Researcher: Let's open on the serine pair in the target's Asp-Ser-Ser-Gly stretch, a motif that carries the regulatory phosphorylation site in this protein family. The target is an anti-sigma factor antagonist from Paracoccaceae, and the binder is a nanobody. Both are numbered sequentially along the chains given here.

Target sequence: MNVREQERGNVLVLSIDEKRLDAHKAPRLREEIISRIDQGRHLIVIDLAATEFMDSSGLGALVSCLKRLGPQGGIAVASIGSSVSRLFSLTRMNRVFSLHDSVDEAVAQLES
Starting nanobody: EVQLVESGGGLVQAGGSLRLSCVASGITVEGAILAWYRQPPGNERDWVATIFLDIILYADSVKGRFTVSRDNAKNTLYLQMNSLEPEDTATYYCWDILNDIWGQGTLVTVSS

Here is the predicted structure of the unmutated complex.
């Protein structure tokens, strides 16, 4: 799994280079994010611009990361396509995760 | 083949309680993204609650009165409804969101 990271002030942007976040990829997705949380990163943007599909395994990875992070941090999800956006809406996970059209908007939200 | 069967509906006085059951087959409720919806007479289906892993989300209108739980050994999802009001009168459905499978529904009538 290729993950590009970028520092934006106190916010860490992780760009996930995966078209599908399913049972095959979910364990690695969890590892990449949790490792940064455990190193002390509390404000994280997950950039899903490359992702065209996500299922319950991918969502479960994100939920696990949010639980590890706890209430003092924040995870925002950015650049989601229509299929992934529909998944968040149907599952009400848009009430759990902050969703944004762009990385810039997500960073601004987490810094405010 | 995925099937969901609701039961436990009936007539109850305002202020009363009911517990609804949704028995699943063809899936394991522990890992599923499941929801309760309700359809008041002559109206559209309204979201009631969603459960995924340790996350349980409630509609504002039922928060504090309704509780969702699972019994993994019985492969069953529950909706405990307390402090019922006439406005809670509806047919209640469980929904497997990712498979897009609905149960047949169970009618709850709350009288004043």
């Amino acid at each position: 799994m290729n993950v590009r990271e970028q520092e934006r002030g106190n916010v860490l942007v992780l760009s996930i280079d995966e078209k599908r976040l399913d049972a095959h990829k979910a364990p690695r997705l969890r590892e990449e994010i949790i490792s940064r949380i455990d190193q002390g990163r509390h404000l994280i943007v997950i950039d899903l611009a490359a992702t065209e599909f996500m299922d319950s395994s991918g969502l479960g990875a994100l939920v696990s990361c949010l639980k590890r992070l706890g209430p003092q941090g924040g995870i925002a999800v950015a650049s989601i396509g229509s299929s992934v956006s529909r998944l968040f809406s149907l599952t009400r996970m848009n009430r759990v995760f902050s969703l944004h059209d762009s990385v810039d908007e997500a960073v601004a939200q987490l810094e405010s | 083949e995925v099937q969901l069967v609701e039961s436990g509906g009936g007539l109850v006085q305002a202020g009363g309680s009911l517990r609804l059951s949704c028995v699943a087959s063809g899936i394991t409720v522990e890992g599923a993204i499941l929801a309760w919806y309700r359809q008041p007479p002559g109206n559209e289906r309204d979201w009631v609650a969603t459960i995924f892993l340790d996350i349980i989300l409630y509609a504002d209108s039922v928060k504090g009165r309704f509780t969702v739980s699972r019994d993994n050994a019985k492969n069953t999802l529950y909706l405990q409804m307390n402090s019922l009001e006439p406005e809670d009168t509806a047919t209640y459905y469980c929904w497997d969101i990712l498979n897009d499978i609905w149960g047949q529904g169970t009618l709850v009538t709350v009288s004043s």

What does the nanobody meet around that motif?

Modeller: The first serine of the pair, target Ser56, sits beside a largely greasy surface formed by Leu59, Gly60, Val63, Leu87, Leu90, Met93 and Val96. Lys67, Arg92 and Arg95 add positive charge around it. In the starting model, binder Phe52 in CDR2 covers Ser56, Leu59, Gly60 and Val63. Its CDR2 neighbours Ile55 and Leu57 reach Met93, Val96 and Arg92, while Asp54 forms a salt bridge with Lys67. Ile33 from CDR1 and Ile97 and Leu98 from CDR3 complete the contact, along with framework Trp47 near the two arginines. All of this, structures and binding effects alike, comes from computer modelling and its interface scoring; none of it is a laboratory measurement.

Researcher: The first variant joins two mutations, F52N in CDR2 and L98S in CDR3. How does it fare?

Modeller: Predicted affinity is much lower, so the starting design stays the running best. Phe52 covers Ser56, Leu59, Gly60 and Val63, and Leu98 touches Ser56 and Leu87. With both replaced, the model offers no reliable placement for either new side chain. A likely reason is that two small polar groups replace two greasy ones on a greasy surface, but the pair can't be separated here.

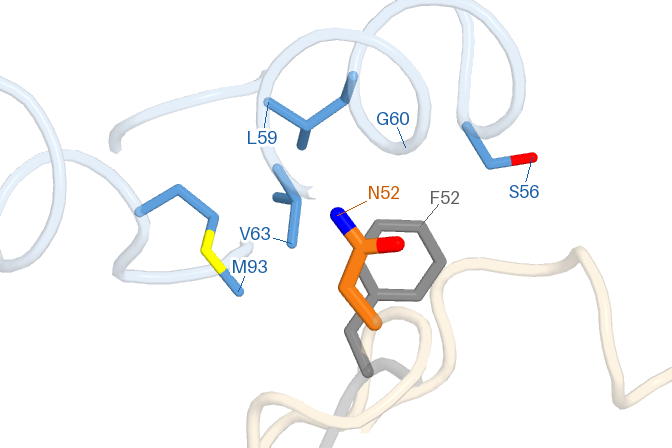
F52N, with the old side chain in gray, the new one in orange and target residues Ser56, Leu59, Gly60, Val63 and Met93 in blue. Only one of the repeated predictions is pictured each time, with dashes for its possible hydrogen bonds; a bond that most other predictions lack is treated as absent in the text.

Researcher: Next is a single CDR1 mutation, I33Y. What does the larger aromatic side chain do?

Modeller: It is predicted to destabilize the complex strongly, and the running best doesn't change. Ile33 rests against target Ser56 and Thr91, whereas Tyr33 has no dependable modelled position. Tyrosine is bulkier and carries a polar hydroxyl, so it may simply be too large for this spot.

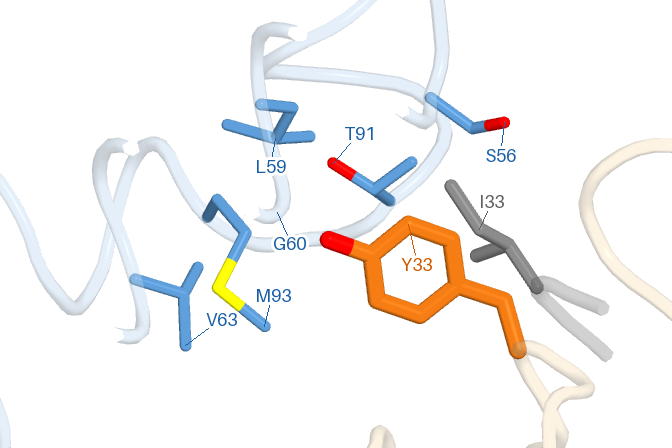
I33Y beside target residues Ser56, Leu59, Gly60, Val63, Thr91 and Met93.

Researcher: The same CDR1 position now takes leucine, and CDR3 changes with it: I33L plus I97V. Both swaps keep the side chains aliphatic. What is the result?

Modeller: Predicted affinity is higher, and both mutations carry forward in a new running best. Leu33 now contacts Met93 instead of Ser56 and Thr91. Val97 keeps Thr91 but exchanges Leu90 for Leu87. Elsewhere, the side chains of binder Tyr37 and Thr50 gain hydrogen bonds to the backbone of Leu90 and Thr91, respectively, and Trp47 also reaches Thr91. The gain may come from these added contacts, though the variant doesn't show which mutation matters more.

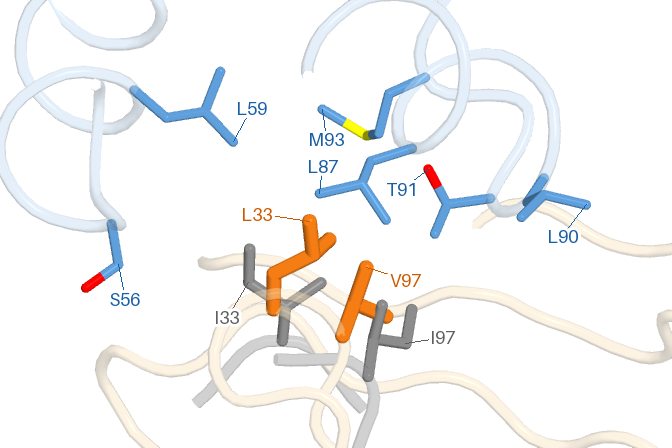
I33L and I97V with target residues Ser56, Leu59, Leu87, Leu90, Thr91 and Met93.

Researcher: On that running best, G31E adds an acid in CDR1 while D54N removes one in CDR2. Where does that leave the complex?

Modeller: Much weaker, by prediction: affinity drops sharply and neither mutation is kept. Gly31 makes only marginal contact with Ser56, but Asp54 holds a salt bridge with Lys67. Asparagine is close to aspartate in size yet has no charge, so it cannot keep that salt bridge. That is a plausible part of the loss; the share due to Glu31 is unknown, as neither new side chain is placed with confidence.

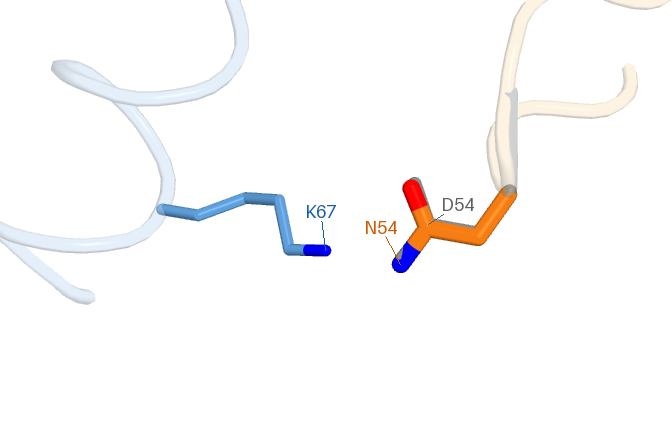
D54N laid onto the earlier design's pose, next to target Lys67.

Researcher: Now two CDR2 mutations together, I55S and L57V. One brings in a polar group and the other only trims a greasy one. What happens?

Modeller: The pair is predicted to destabilize the complex by a wide margin, so the running best stands. Ile55 lies against Val63, Met93 and Val96, and Leu57 against Arg92, Met93 and Val96. Neither replacement has a trustworthy position in the model. Losing greasy surface at both sites could explain the drop, but the variant can't say how much belongs to the milder L57V.

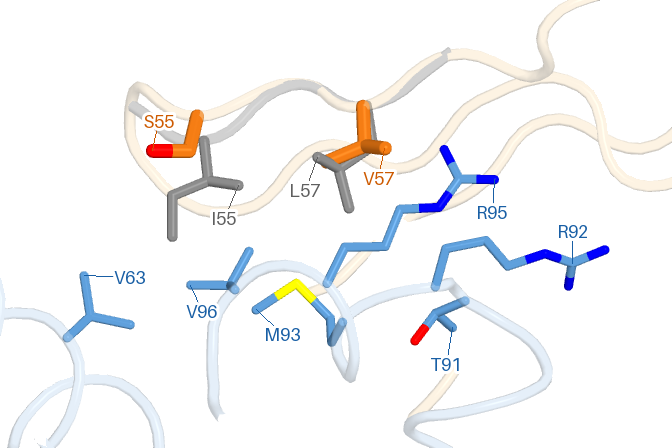
I55S and L57V laid onto the earlier design's pose, with target residues Val63, Thr91, Arg92, Met93, Arg95 and Val96.

Researcher: Back to position 52, this time with a greasy replacement: F52L, alone. Is leucine enough?

Modeller: Predicted affinity is far lower, and Phe52 stays. The phenylalanine spans Ser56, Leu59, Gly60 and Val63; the model finds no settled place for Leu52. Leucine is greasy too, so polarity can't be the issue. The smaller, non-aromatic side chain probably fills this site less well.

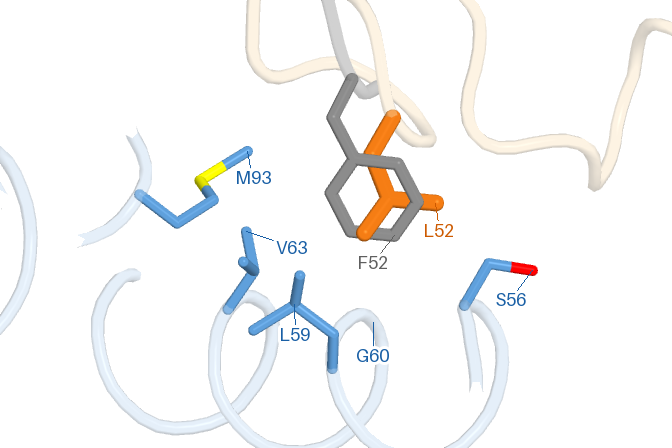
F52L at target residues Ser56, Leu59, Gly60, Val63 and Met93.

Researcher: Another CDR2 pair follows, I55R with Y58H. How does the complex respond?

Modeller: Badly, according to the prediction: affinity is much lower and the running best is unchanged. Ile55 sits on Val63, Met93 and Val96, while Tyr58 only grazes Arg95. Neither Arg55 nor His58 is modelled with confidence. Putting a positive charge among greasy residues is a reasonable suspect, although Y58H travels with it and can't be cleared.

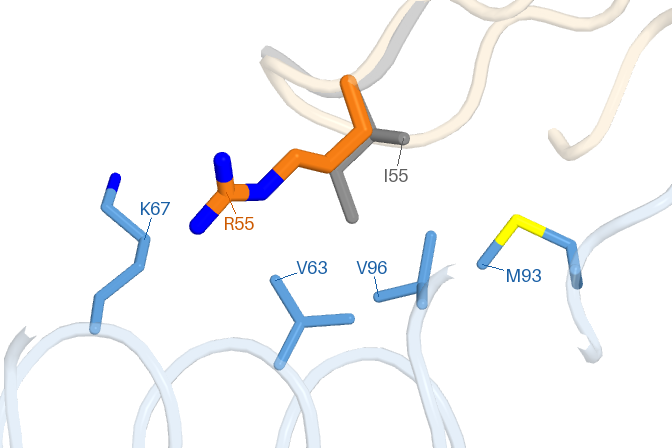
I55R laid onto the earlier design's pose, near target residues Val63, Lys67, Met93 and Val96.

Researcher: T50V comes next, a single mutation in CDR2 that trades a hydroxyl for a methyl at nearly the same size. Does that matter?

Modeller: It matters a great deal here: the mutation is predicted to destabilize the complex strongly, and Thr50 is retained. Thr50 touches Thr91 and Met93, and its side chain makes a hydrogen bond to the backbone of Thr91. Valine can't make that bond, which may account for the loss. The model gives no firm position for Val50.

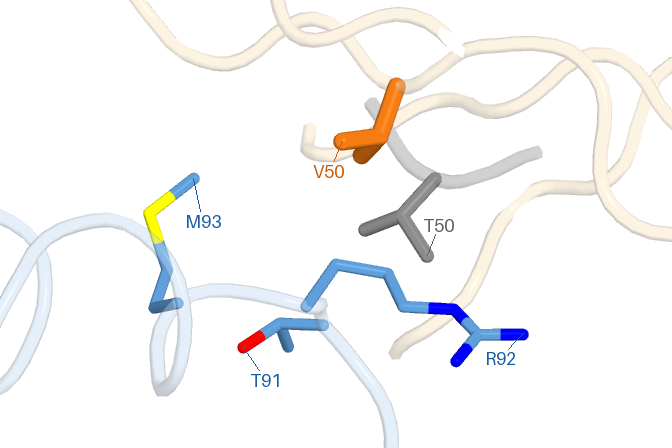
T50V with target residues Thr91, Arg92 and Met93.

Researcher: The same position now changes to asparagine, alongside a CDR3 mutation: T50N and L98F. What does the prediction say?

Modeller: Affinity is predicted to fall steeply, leaving the running best in place. Thr50 brings its hydrogen bond to the Thr91 backbone, and Leu98 lies on Asp55 and Ser56. Both replacements lack a confident position. Asn50 can form hydrogen bonds but is a different size from threonine, and Phe98 is bulkier than leucine. Either could be at fault, and the contacts don't decide between them.

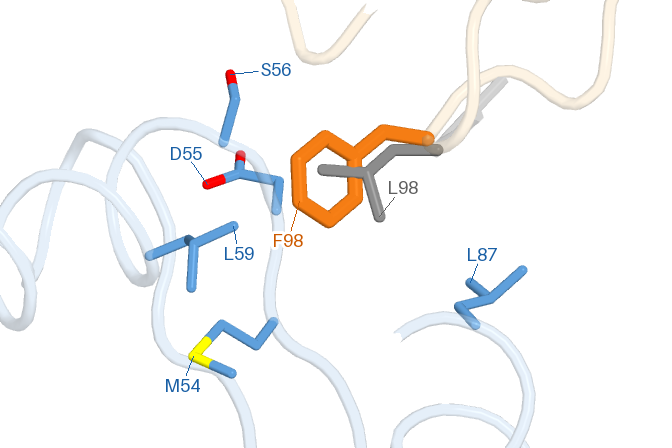
L98F laid onto the earlier design's pose, with target residues Met54, Asp55, Ser56, Leu59 and Leu87.

Researcher: Here is a conservative pair, D54E and I55L. The charge stays and so does the greasy character. What is the outcome?

Modeller: Predicted affinity is lower, though the loss is smaller than in the variants that fall sharply. Neither mutation is carried forward. Glu54 still forms a salt bridge with Lys67, and Leu55 still covers Val63, Met93 and Val96. The listed contacts therefore don't explain the result, and the two mutations can't be told apart.

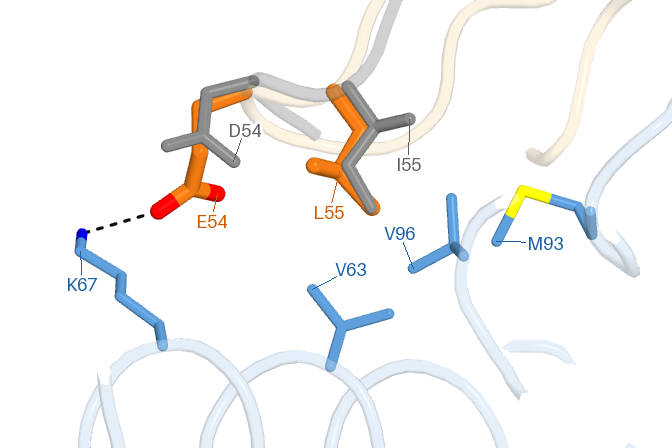
D54E and I55L with target residues Val63, Lys67, Met93 and Val96.

Researcher: T50V returns, now paired with L98V in CDR3. What becomes of this variant?

Modeller: It is predicted to destabilize the complex strongly, and the running best holds. Thr50 and Leu98 start from the hydrogen bond to Thr91 and the contacts with Asp55 and Ser56, and neither valine has a reliable modelled position. T50V is already very costly alone, so it may be enough to explain this result. Whether L98V helps or hurts remains open.

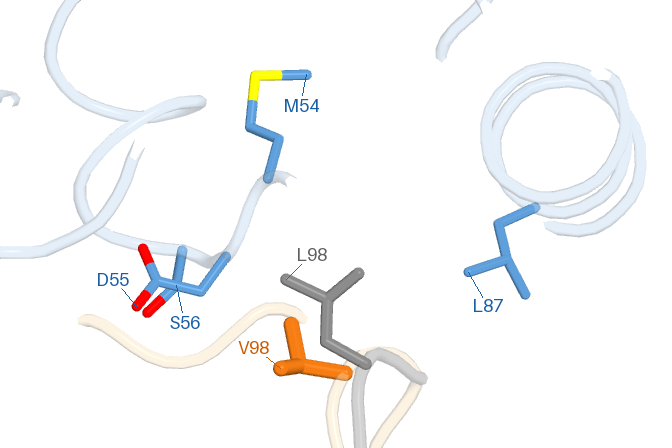
L98V laid onto the earlier design's pose, near target residues Met54, Asp55, Ser56 and Leu87.

Researcher: L57E is a single CDR2 mutation that places an acid close to target Arg92. Does the opposite charge pay off?

Modeller: No, predicted affinity is far lower and Leu57 stays. That leucine contacts Met93 and Val96 as well as Arg92, and the model shows no confident arrangement for Glu57. The likely cost is a charged group set against the greasy part of the site, with no sign of a compensating salt bridge.

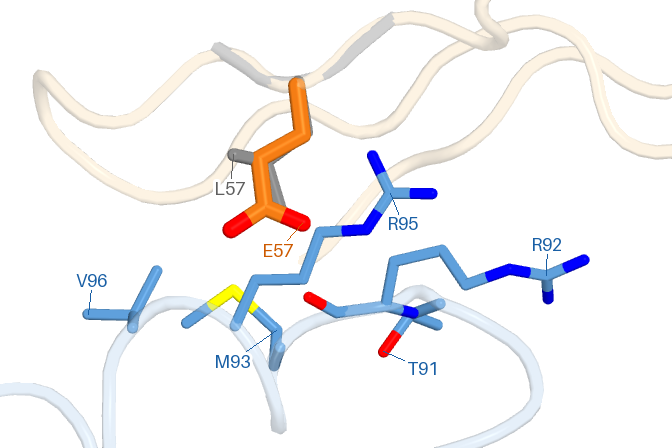
L57E laid onto the earlier design's pose, with target residues Thr91, Arg92, Met93, Arg95 and Val96.

Researcher: The next variant pairs D54Q in CDR2 with W95I in CDR3. What does it do?

Modeller: The complex is predicted to be much less stable, so both mutations are dropped. Gln54 has no charge and only skims Lys67, where Asp54 has a salt bridge. Trp95 covers Leu87 and Leu90, but the smaller Ile95 keeps no steady hold on the target. The hydrogen bonds from Tyr37 and Thr50 also vanish, as does Trp47's contact with Thr91, while Leu33 gains Thr91. Lost charge and lost aromatic bulk are both candidate causes, and they arrive together.

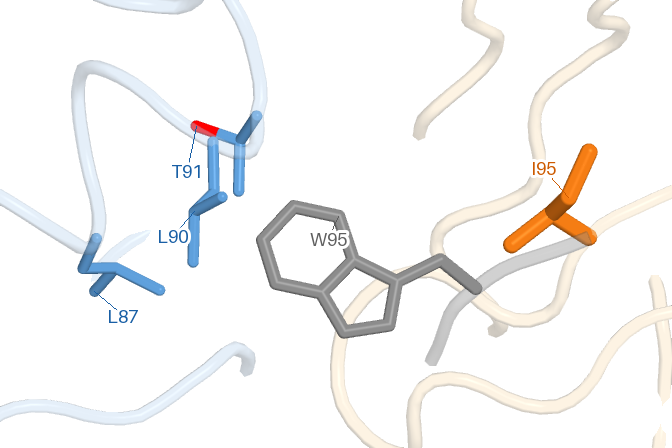
W95I with target residues Leu87, Leu90 and Thr91.

Researcher: Position 52 once more, with a polar side chain: F52Q, by itself. How does it do?

Modeller: Predicted affinity drops heavily, and Phe52 remains. Gln52 does gain a hydrogen bond to the backbone of Ser56, but the broad contact with Ser56, Leu59, Gly60 and Val63 goes. Trp47 also loses Thr91, and Trp95 and Val97 lose Leu87. One new polar contact apparently doesn't repay the greasy surface given up.

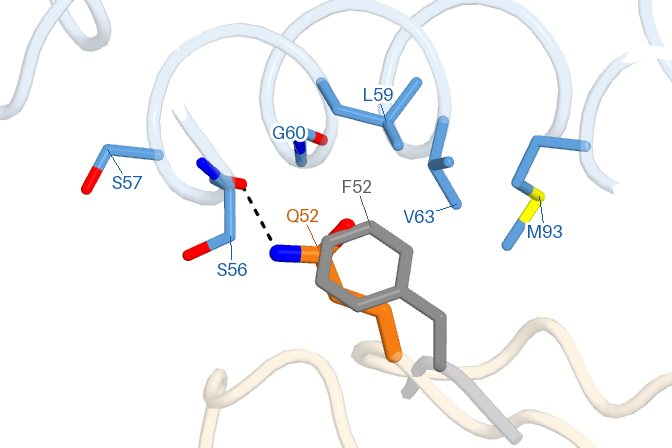
F52Q at target residues Ser56, Ser57, Leu59, Gly60, Val63 and Met93.

Researcher: L33V revisits CDR1 with a smaller aliphatic side chain, and nothing else changes. What is predicted?

Modeller: Affinity is predicted to be higher, and L33V joins the running best beside I97V. Val33 contacts Thr91 instead of Met93, and Phe52 now reaches Met93. Val97 gains Leu90, and Tyr37 forms a hydrogen bond with Arg92. In exchange, Tyr37 gives up its bond to the Leu90 backbone, Trp47 loses Thr91, and Thr50 loses its bond to the Thr91 backbone. Perhaps the smaller valine allows a better overall fit; the contact changes alone run in both directions.

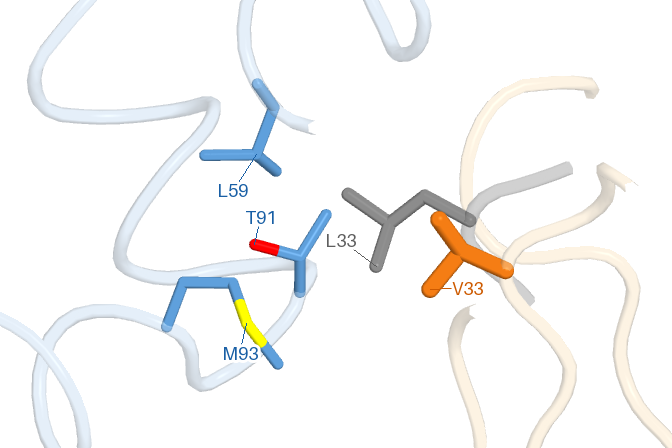
L33V with target residues Leu59, Thr91 and Met93.

Researcher: On this running best, D54E appears again, now with L98M in CDR3. What is the effect?

Modeller: The pair is predicted to stabilize the complex, and both mutations are adopted. Asp54 has a salt bridge with Lys67, whereas Glu54 makes only slight contact with Lys67 and Val63. Met98 keeps Ser56 and Leu87, adds Asp55 and gives up Thr91. Methionine is a long, greasy side chain that may suit this spot, but the benefit can't be assigned to it alone.

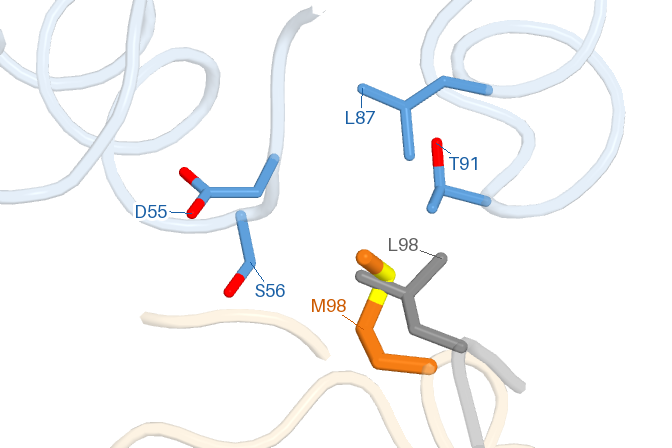
L98M with target residues Asp55, Ser56, Leu87 and Thr91.

Researcher: Which design ends up best overall, and how does it compare with the start?

Modeller: It is this last one, carrying I33V, D54E, I97V and L98M relative to the starting nanobody. Its predicted affinity is much higher than the starting design's, and its modelled interface is confident. Whether it binds in reality is unknown.

Final design: EVQLVESGGGLVQAGGSLRLSCVASGITVEGAVLAWYRQPPGNERDWVATIFLEIILYADSVKGRFTVSRDNAKNTLYLQMNSLEPEDTATYYCWDVMNDIWGQGTLVTVSS

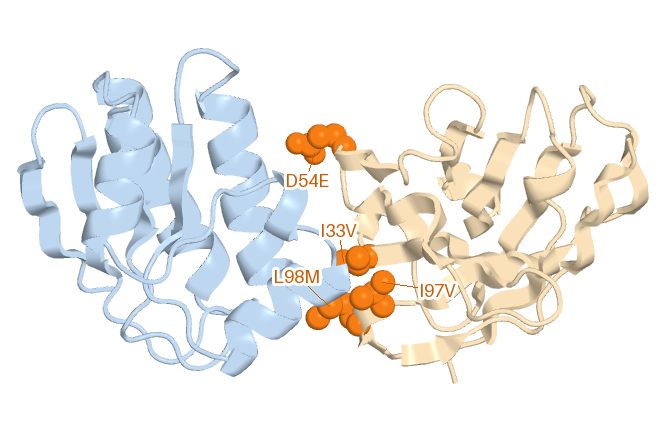
The whole final complex, target in pale blue and binder in pale orange, with the side chains changed from the start (Val33, Glu54, Val97 and Met98) as orange spheres.

Researcher: What, then, does this target want from a binder?

Modeller: The predictions favor a greasy CDR2 core. Position 52 wants phenylalanine over Ser56, Leu59, Gly60, Val63 and Met93: leucine and glutamine each fail alone, and asparagine fails in a pair. Position 57 favors leucine against Arg92 and Val96, with glutamate clearly poor and valine unresolved. Position 55 is best left as isoleucine on Val63, Met93 and Val96, though serine, arginine and leucine are only seen in pairs.

Position 33 favors a compact aliphatic side chain. Valine beats leucine directly, and tyrosine is to be avoided. In CDR3, Val97 and Met98 belong to the best design, but each arrives with a partner mutation, so their separate value is uncertain. Serine, phenylalanine and valine at 98 also appear only in failing pairs. Keeping Trp95 is prudent on similarly shared evidence.

Position 54 seems to want an acid near Lys67. Both neutral replacements occur in much weaker variants, each with a second mutation, while glutamate appears once in a weaker pair and once in a stronger one. Thr50 is worth keeping because valine is costly there, yet its hydrogen bond is absent after L33V improves the prediction, so that bond can't be the whole story.

The broader caution is to avoid trading greasy contact for a polar or charged group, even when a new hydrogen bond or a nearby opposite charge looks inviting.